# Varying a minibinder against a head-tail joining protein

The target is a head-tail joining protein, or possibly one domain of it. Its binding site spans several strands and the start of a neighboring helix, combining nonpolar side chains, charged residues and exposed backbone.

Target sequence: MKKAKFFRFTASYVSDGKRVKEDYLVEASCYTEAEANATREMEGREGLAISNIRPVSYHDIAGSDGDIYYEVRADFVTLDERNGAERRAAARVLMLASSVADAVSAHEEYMRGTLSDYELLAVKKTKFIDVFVY

Starting binder, a helical protein of 78 residues: MSLSELVIELMIGMEEDLSDESFDKLSDFLFDLVDEYRDQEAPVGKDKTEEEMIALMPEEHRQQFIEILEMQRAKKNQ

Here is the predicted structure of the unmutated complex.
Amino acid sequence: MKKAKFFRFTASYVSDGKRVKEDYLVEASCYTEAEANATREMEGREGLAISNIRPVSYHDIAGSDGDIYYEVRADFVTLDERNGAERRAAARVLMLASSVADAVSAHEEYMRGTLSDYELLAVKKTKFIDVFVY
Amino acid sequence: MSLSELVIELMIGMEEDLSDESFDKLSDFLFDLVDEYRDQEAPVGKDKTEEEMIALMPEEHRQQFIEILEMQRAKKNQ
Repeated sequence: MKKAKFFRFTASYVSDGKRVKEDYLVEASCYTEAEANATREMEGREGLAISNIRPVSYHDIAGSDGDIYYEVRADFVTLDERNGAERRAAARVLMLASSVADAVSAHEEYMRGTLSDYELLAVKKTKFIDVFVY
Repeated sequence: MSLSELVIELMIGMEEDLSDESFDKLSDFLFDLVDEYRDQEAPVGKDKTEEEMIALMPEEHRQQFIEILEMQRAKKNQ
């Protein structure tokens, strides 16, 4: 199964006479597509410059009501039924939420649908202003 | 309760009390401590001393933070 790819980018532009820099995430399959998508999403902004385009690895993007994207890092824990050994797979989920507490709760609901055991490793506020998924 | 869970609870308790910049710096420091606890190669406090990080803590969370540091030190001495 082919996962959707994500690229981060920085948009620099003038707003109310001040230059601002903002970080975003965009769905794309390659750098060229990421640049095109970023330019299209940011089109019309004064003095626009797009920079720092690079791939990032997220397992999924999910979320509750909120305006802050939190990066939730967890190990998914499964058992190999043949020998009983634990298998651990690290994953990062970008979770739209209102606080760290809300992000943890939203991740719990997200994981309830998977029937997987997991261990939370980190929950960090990101600087992403918006995420563009098509 | 794991070290990462304790750190997450600390972050929940102090998120509104700090500026975004201070919260981000503290979050990075705390999860670096978690990684060192789990991975013996990462050094504690690469960019700041423990004293500097304690100074960033709101008073009501300082004792919880000190307990986290002591847990890491105890593991390191094993």

The binder's first helix lies against target V100, A101 and the strand around L120. Its second helix follows target A122 through K125 and reaches across to R73 and D75.

All structures and outcomes here come from computation, with no measured affinity behind them. Each variant is built on and compared with the template, the best design so far. Substitutions are always in the binder.

## 1. Positions 27 and 56

Does the variant with S to N at position 27 and L to N at position 56 retain, exceed or fall short of the template's binding?

Prediction: It is expected to exceed it, and becomes the template. In the second helix, S27 only grazes target V123 and K124. N27 hydrogen-bonds to the backbone of target V123 and K125, as suits an amide that can both donate and accept. Position 56, in the third helix, makes no lasting target contact either way, so N27 is the likelier contributor.

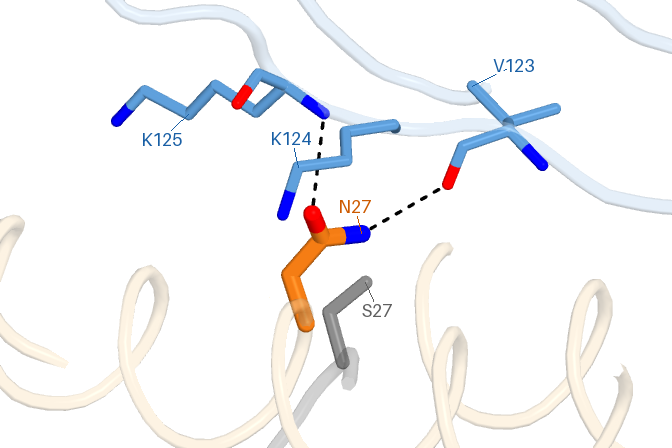
S to N at position 27, with the old side chain gray, the new one orange, and target V123, K124 and K125 blue. Each close-up shows one of several predicted models, with close polar atoms joined by dashes; some don't hold up in repeat predictions, and the text doesn't count them.

## 2. Positions 11 and 35

Is it true, as a colleague thinks, that M to A at position 11 with D to E at position 35 weakens binding?

Prediction: No, modelled binding is stronger, and both substitutions carry forward. In the first helix, A11 touches target V100 as methionine does, with less bulk. In the second, E35 keeps the salt bridge to target R73 and also rests against it, plausibly through its extra methylene. Either substitution could be responsible.

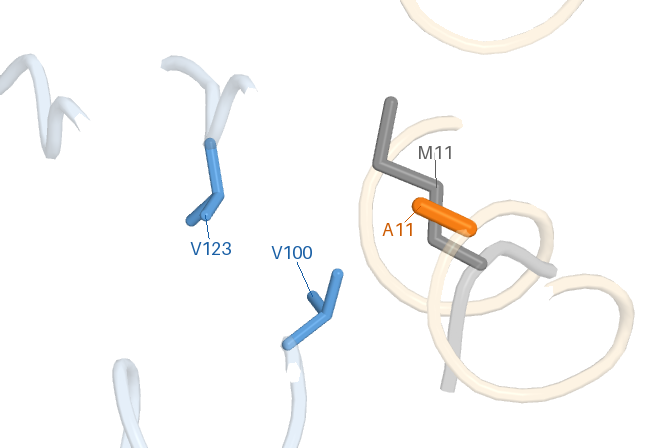
M to A at position 11, beside target V100 and V123.

## 3. Positions 27 and 38

Does N to Q at position 27 with R to K at position 38 improve recognition of the target?

Prediction: No, computed recognition worsens, and the template stays. Q27 preserves the backbone hydrogen bonds of N27. However, K38 in the second helix loses arginine's salt bridge to target D75 and most of its contact with target L121. Lysine's shorter reach may be the cause.

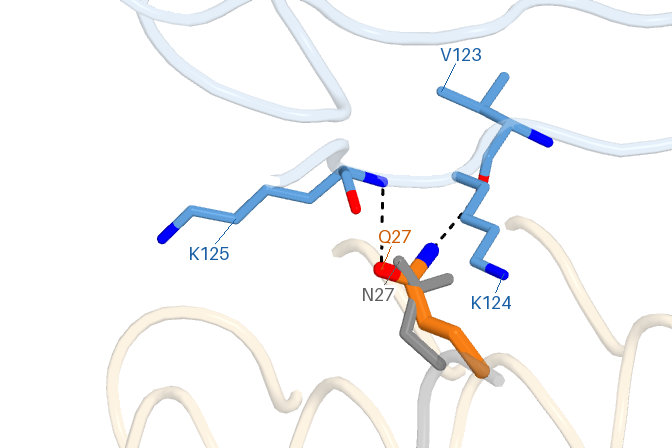
N to Q at position 27, beside target V123, K124 and K125.

## 4. Positions 11 and 15

Would A to L at position 11 with E to V at position 15 make binding weaker or stronger?

Prediction: Far weaker, by computation, with no reliable binding pose. In the template's first helix, A11 touches target V100, while E15 hydrogen-bonds to target Y70 and the V100 backbone. Valine's side chain cannot form those bonds, and leucine may crowd the space alanine occupies.

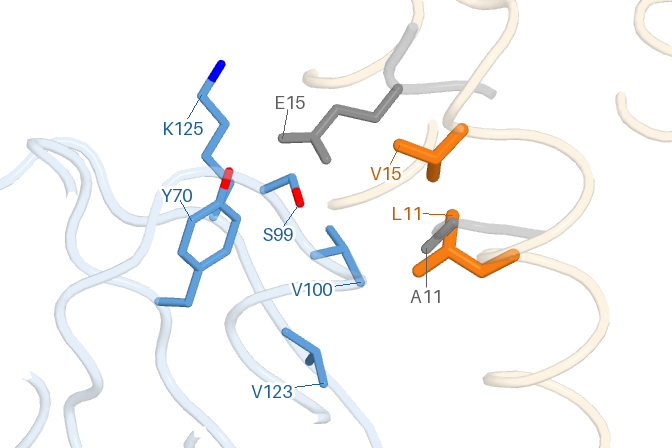
A to L at position 11 and E to V at position 15, overlaid on the template's pose near target Y70, S99 and V100.

## 5. Positions 31 and 34

Where does the variant with F to Q at position 31 and V to A at position 34 stand relative to the template?

Prediction: Far behind in expected binding. From the second helix, F31 spreads across target E71, R73, A122, V123 and K124. Q31 gains a hydrogen bond to the target's V123 backbone but leaves E71 and R73, while A34 loses valine's contact with target L121. The reduced nonpolar coverage probably outweighs the new bond.

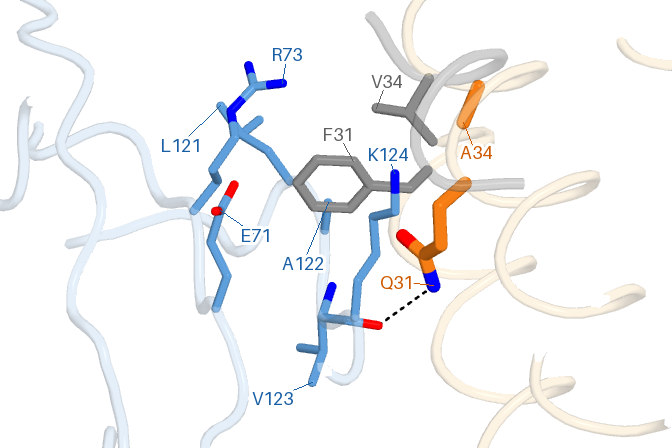
F to Q at position 31 and V to A at position 34, beside target E71, R73 and L121 through K124.

## 6. Positions 15 and 31

How does E to R at position 15 with F to R at position 31 alter the interaction?

Prediction: The modelled interaction is greatly diminished, and the binder cannot be placed with confidence. Arginine cannot stand in for E15 as a hydrogen-bond acceptor. Replacing F31, it would also bring positive charge close to target R73 and K124. Either change could be disruptive.

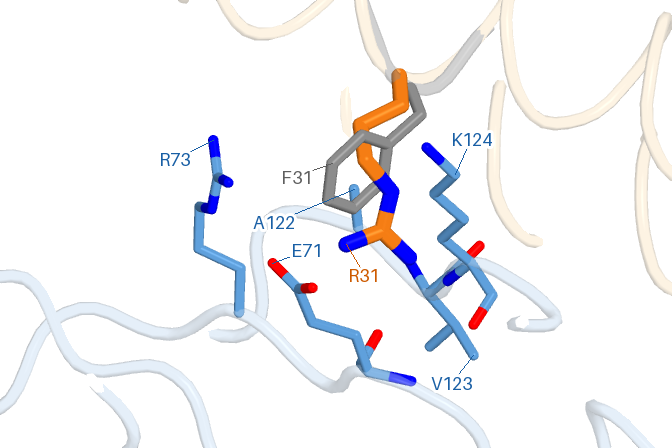
F to R at position 31, overlaid on the template's pose near target E71, R73 and K124.

## 7. Positions 12 and 46

Does the variant with I to M at position 12 and K to L at position 46 retain, exceed or fall short of the template's binding?

Prediction: It is expected to fall far short, and its pose is uncertain. In the template, I12 of the first helix nestles against target V100 and A101, whereas K46, in a loop, only brushes target E119. Flexible methionine may fit that nonpolar patch less well than branched isoleucine, though the loop substitution could contribute.

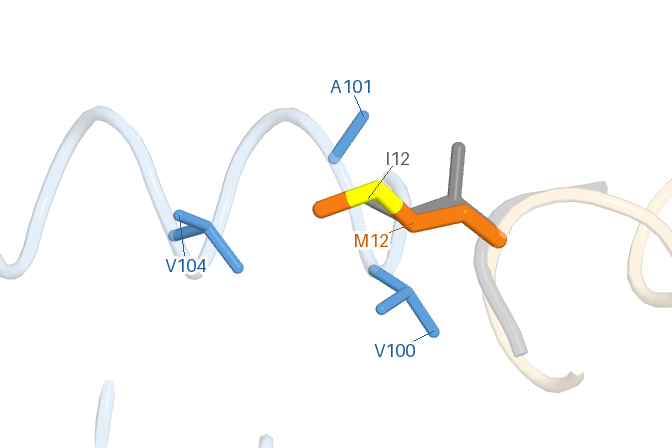
I to M at position 12, beside target V100, A101 and V104.

## 8. Positions 8 and 31

Is it true, as a colleague thinks, that I to F at position 8 with F to K at position 31 weakens binding?

Prediction: Yes, computed binding is poorer, and the pose changes. I8, in the first helix, normally meets target L120 and A122, but F8 lies against target K5, F7 and P55. Binder K31 leaves the phenylalanine's patch for target Y31. Added bulk at 8 or charge at 31 may disfavor the original arrangement.

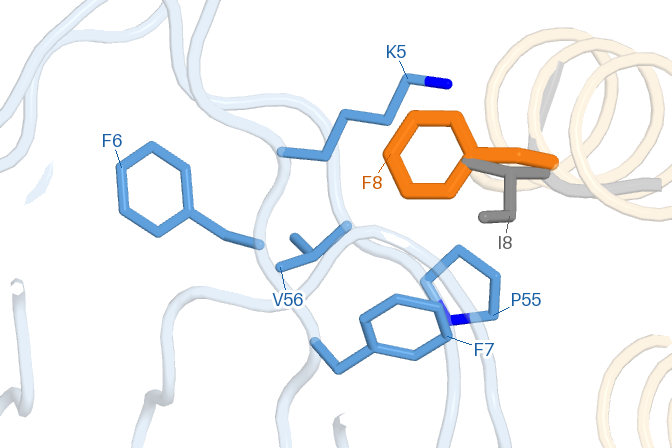
I to F at position 8, with the old binder overlaid on the new pose near target K5, F7 and P55.

## 9. Positions 28 and 45

Does D to K at position 28 with G to V at position 45 improve recognition of the target?

Prediction: Yes, modelled recognition improves greatly, and this variant becomes the template. In the second helix, D28 forms a salt bridge with target K124, which K28 scarcely reaches. Loop position 45 has no stable target contact before or after, although neighboring V44 now rests on target E119. Valine might stiffen the loop, but the contacts do not readily explain so large a gain.

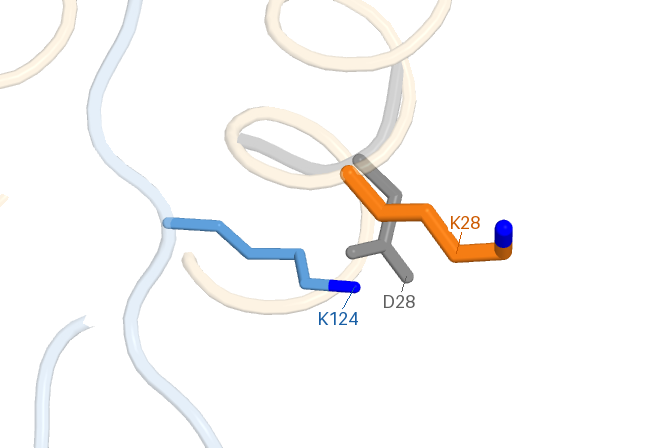
D to K at position 28, beside target K124.

## 10. Positions 12 and 36

Would I to E at position 12 with E to D at position 36 make binding weaker or stronger?

Prediction: Much weaker binding is expected, and no dependable pose emerges. E36, in the second helix, makes no persistent target contact in the template. Suspicion therefore falls on E12, which would press a charge against nonpolar target V100 and A101.

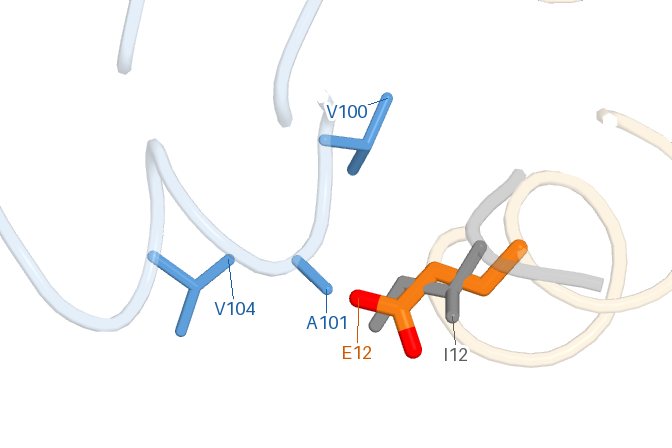
I to E at position 12, overlaid on the template's pose near target V100, A101 and V104.

## 11. Positions 28 and 77

Where does the variant with K to D at position 28 and N to A at position 77 stand relative to the template?

Prediction: Far behind in computed binding. D28 restores the salt bridge to target K124, while binder V44 loses target E119 even though V45 remains. Position 77, in the fourth helix, has no lasting target contact in either form. This suggests that K28 itself matters, for reasons the contacts leave unclear.

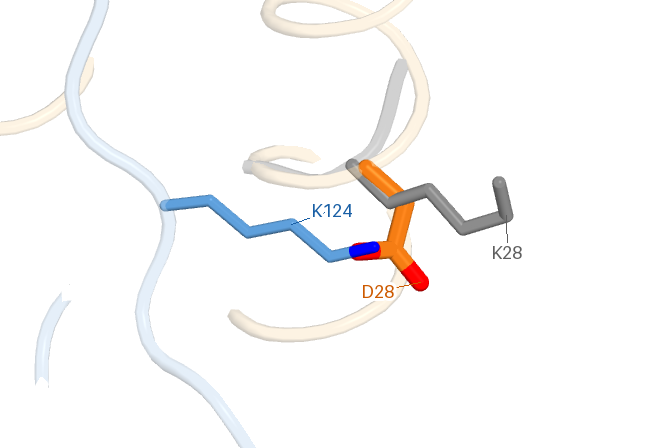
K to D at position 28, beside target K124.

## 12. Positions 12 and 20

How does I to E at position 12 with D to E at position 20 alter the interaction?

Prediction: The modelled interaction is sharply diminished, with no trustworthy placement. D20, in the second helix, pairs with target K125 in the template, and glutamate preserves its charge. E12 again puts a carboxylate where isoleucine meets target V100 and A101, making it the likelier cause.

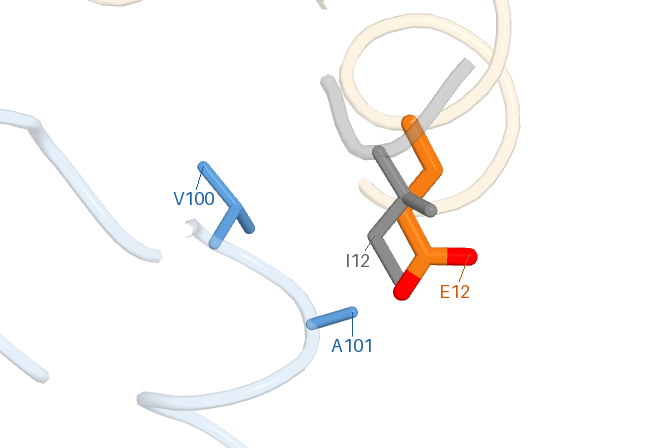
I to E at position 12, overlaid on the template's pose near target V100 and A101.

## 13. Positions 15 and 31

Does the variant with E to L at position 15 and F to V at position 31 retain, exceed or fall short of the template's binding?

Prediction: It is expected to fall far short, without a well-defined pose. Leucine cannot reproduce E15's hydrogen bonds to target Y70 and V100. Valine is nonpolar but probably too small to span the target strands as F31 does.

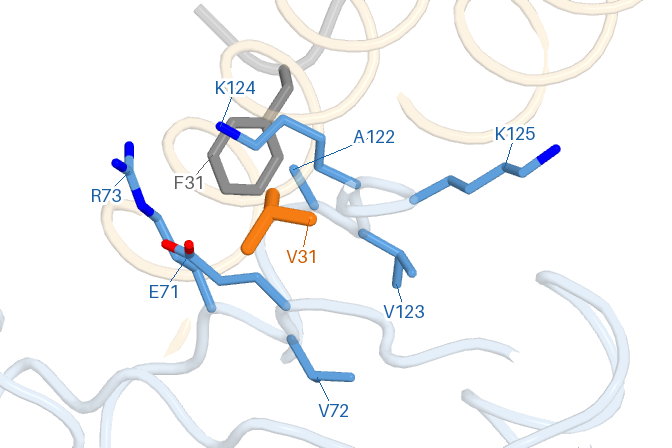
F to V at position 31, overlaid on the template's pose near target E71, R73 and A122 through K124.

## 14. Positions 12 and 34

Is it true, as a colleague thinks, that I to W at position 12 with V to L at position 34 weakens binding?

Prediction: Yes, computed binding is much poorer, and the binder's placement is unresolved. In the template, I12 meets target V100 and A101, and V34 meets target L121 and A122. Both replacements are nonpolar but larger, and either may keep its helix from settling onto the target.

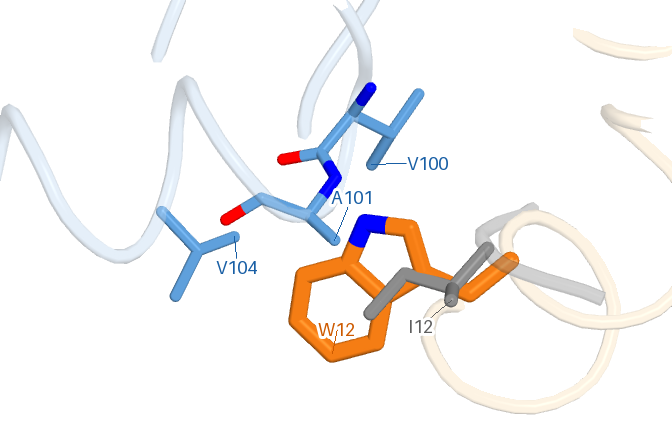
I to W at position 12, overlaid on the template's pose near target V100, A101 and V104.

## 15. Positions 11 and 34

Does A to E at position 11 with V to I at position 34 improve recognition of the target?

Prediction: No, modelled recognition worsens greatly. E11 still touches target V100 but brings a charge to that nonpolar side chain. Despite being larger than valine, I34 loses target A122 and only skims L121, while binder F31 loses target E71. The second helix may sit less snugly.

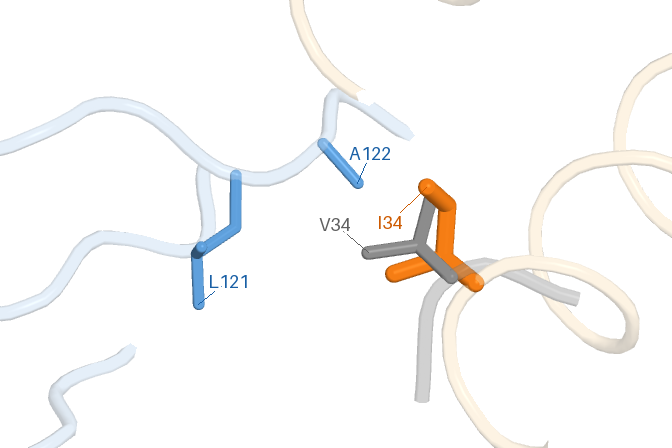
V to I at position 34, beside target L121 and A122.

## 16. Positions 11 and 24

Would A to I at position 11 with D to W at position 24 make binding weaker or stronger?

Prediction: Far weaker, by computation. I11 keeps the contact with target V100, and W24 in the second helix lies against target K125 and K127, which D24 hardly reaches. However, binder I8 loses target A122, and binder F31 loses target E71 and R73. Added bulk at either position may lever these central contacts apart.

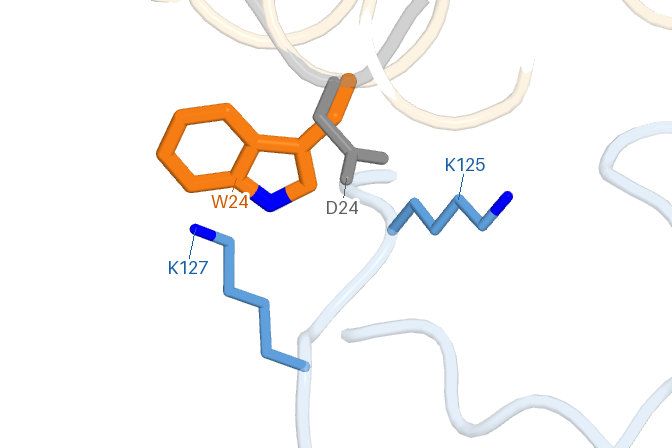
D to W at position 24, beside target K125 and K127.

## 17. Positions 8 and 27

Where does the variant with I to Q at position 8 and N to H at position 27 stand relative to the template?

Prediction: Far behind in expected binding, with no convincing pose. Glutamine puts a polar group where I8 meets target L120 and A122. Histidine's ring may not reproduce N27's hydrogen bonds to the target backbone. Their effects cannot be separated here.

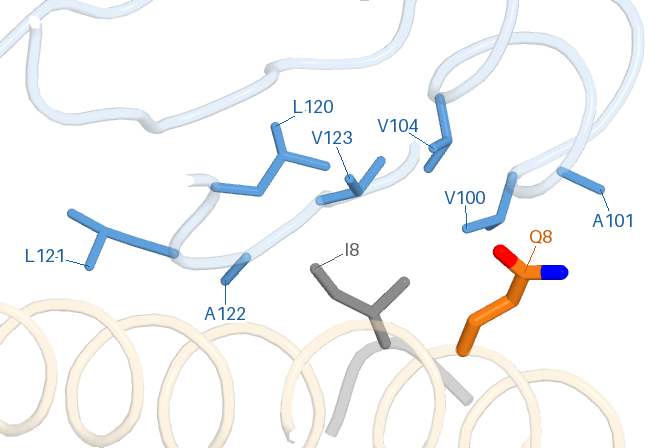
I to Q at position 8, overlaid on the template's pose near target V100, V104, L120 and A122.

## The best design

Variant 9 is the best overall, with predicted binding far better than the start and a confidently modelled interface. It differs from the start by A11, N27, K28, E35, V45 and N56.

Final sequence: MSLSELVIELAIGMEEDLSDESFDKLNKFLFDLVEEYRDQEAPVVKDKTEEEMIANMPEEHRQQFIEILEMQRAKKNQ

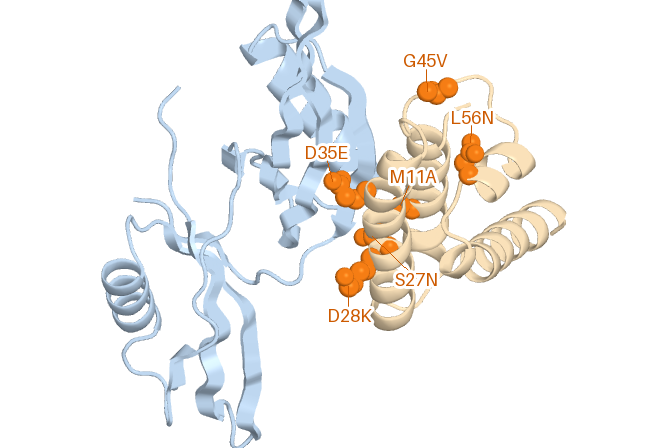
The final complex, with the target pale blue, the binder pale orange, and side chains that differ from the start as orange spheres.

## What this target wants from a binder

Because substitutions come in pairs, preferences at single positions are inferences.

The predictions favor a closely fitted nonpolar center: isoleucine at 8 against target L120 and A122, small alanine at 11 against target V100, and isoleucine at 12 against target V100 and A101. On the second helix, they favor a broad aromatic phenylalanine at 31 across the strands and compact valine at 34 against target L121 and A122.

Around this center, they favor glutamate at 15 for target Y70 and the V100 backbone, and asparagine at 27 for the backbone of target V123 and K125. Binder D20, E35 and R38 form salt bridges with target K125, R73 and D75, respectively. Lysine is favored over aspartate at 28, so an extra salt bridge need not improve a design.

The predictions disfavor variants that put charged or polar residues in the nonpolar center, shrink 31 or 34, or replace E15 or R38. They also argue against added bulk at 8, 11, 12, 24 or 34, and even against swapping the branched isoleucine at 12 for methionine.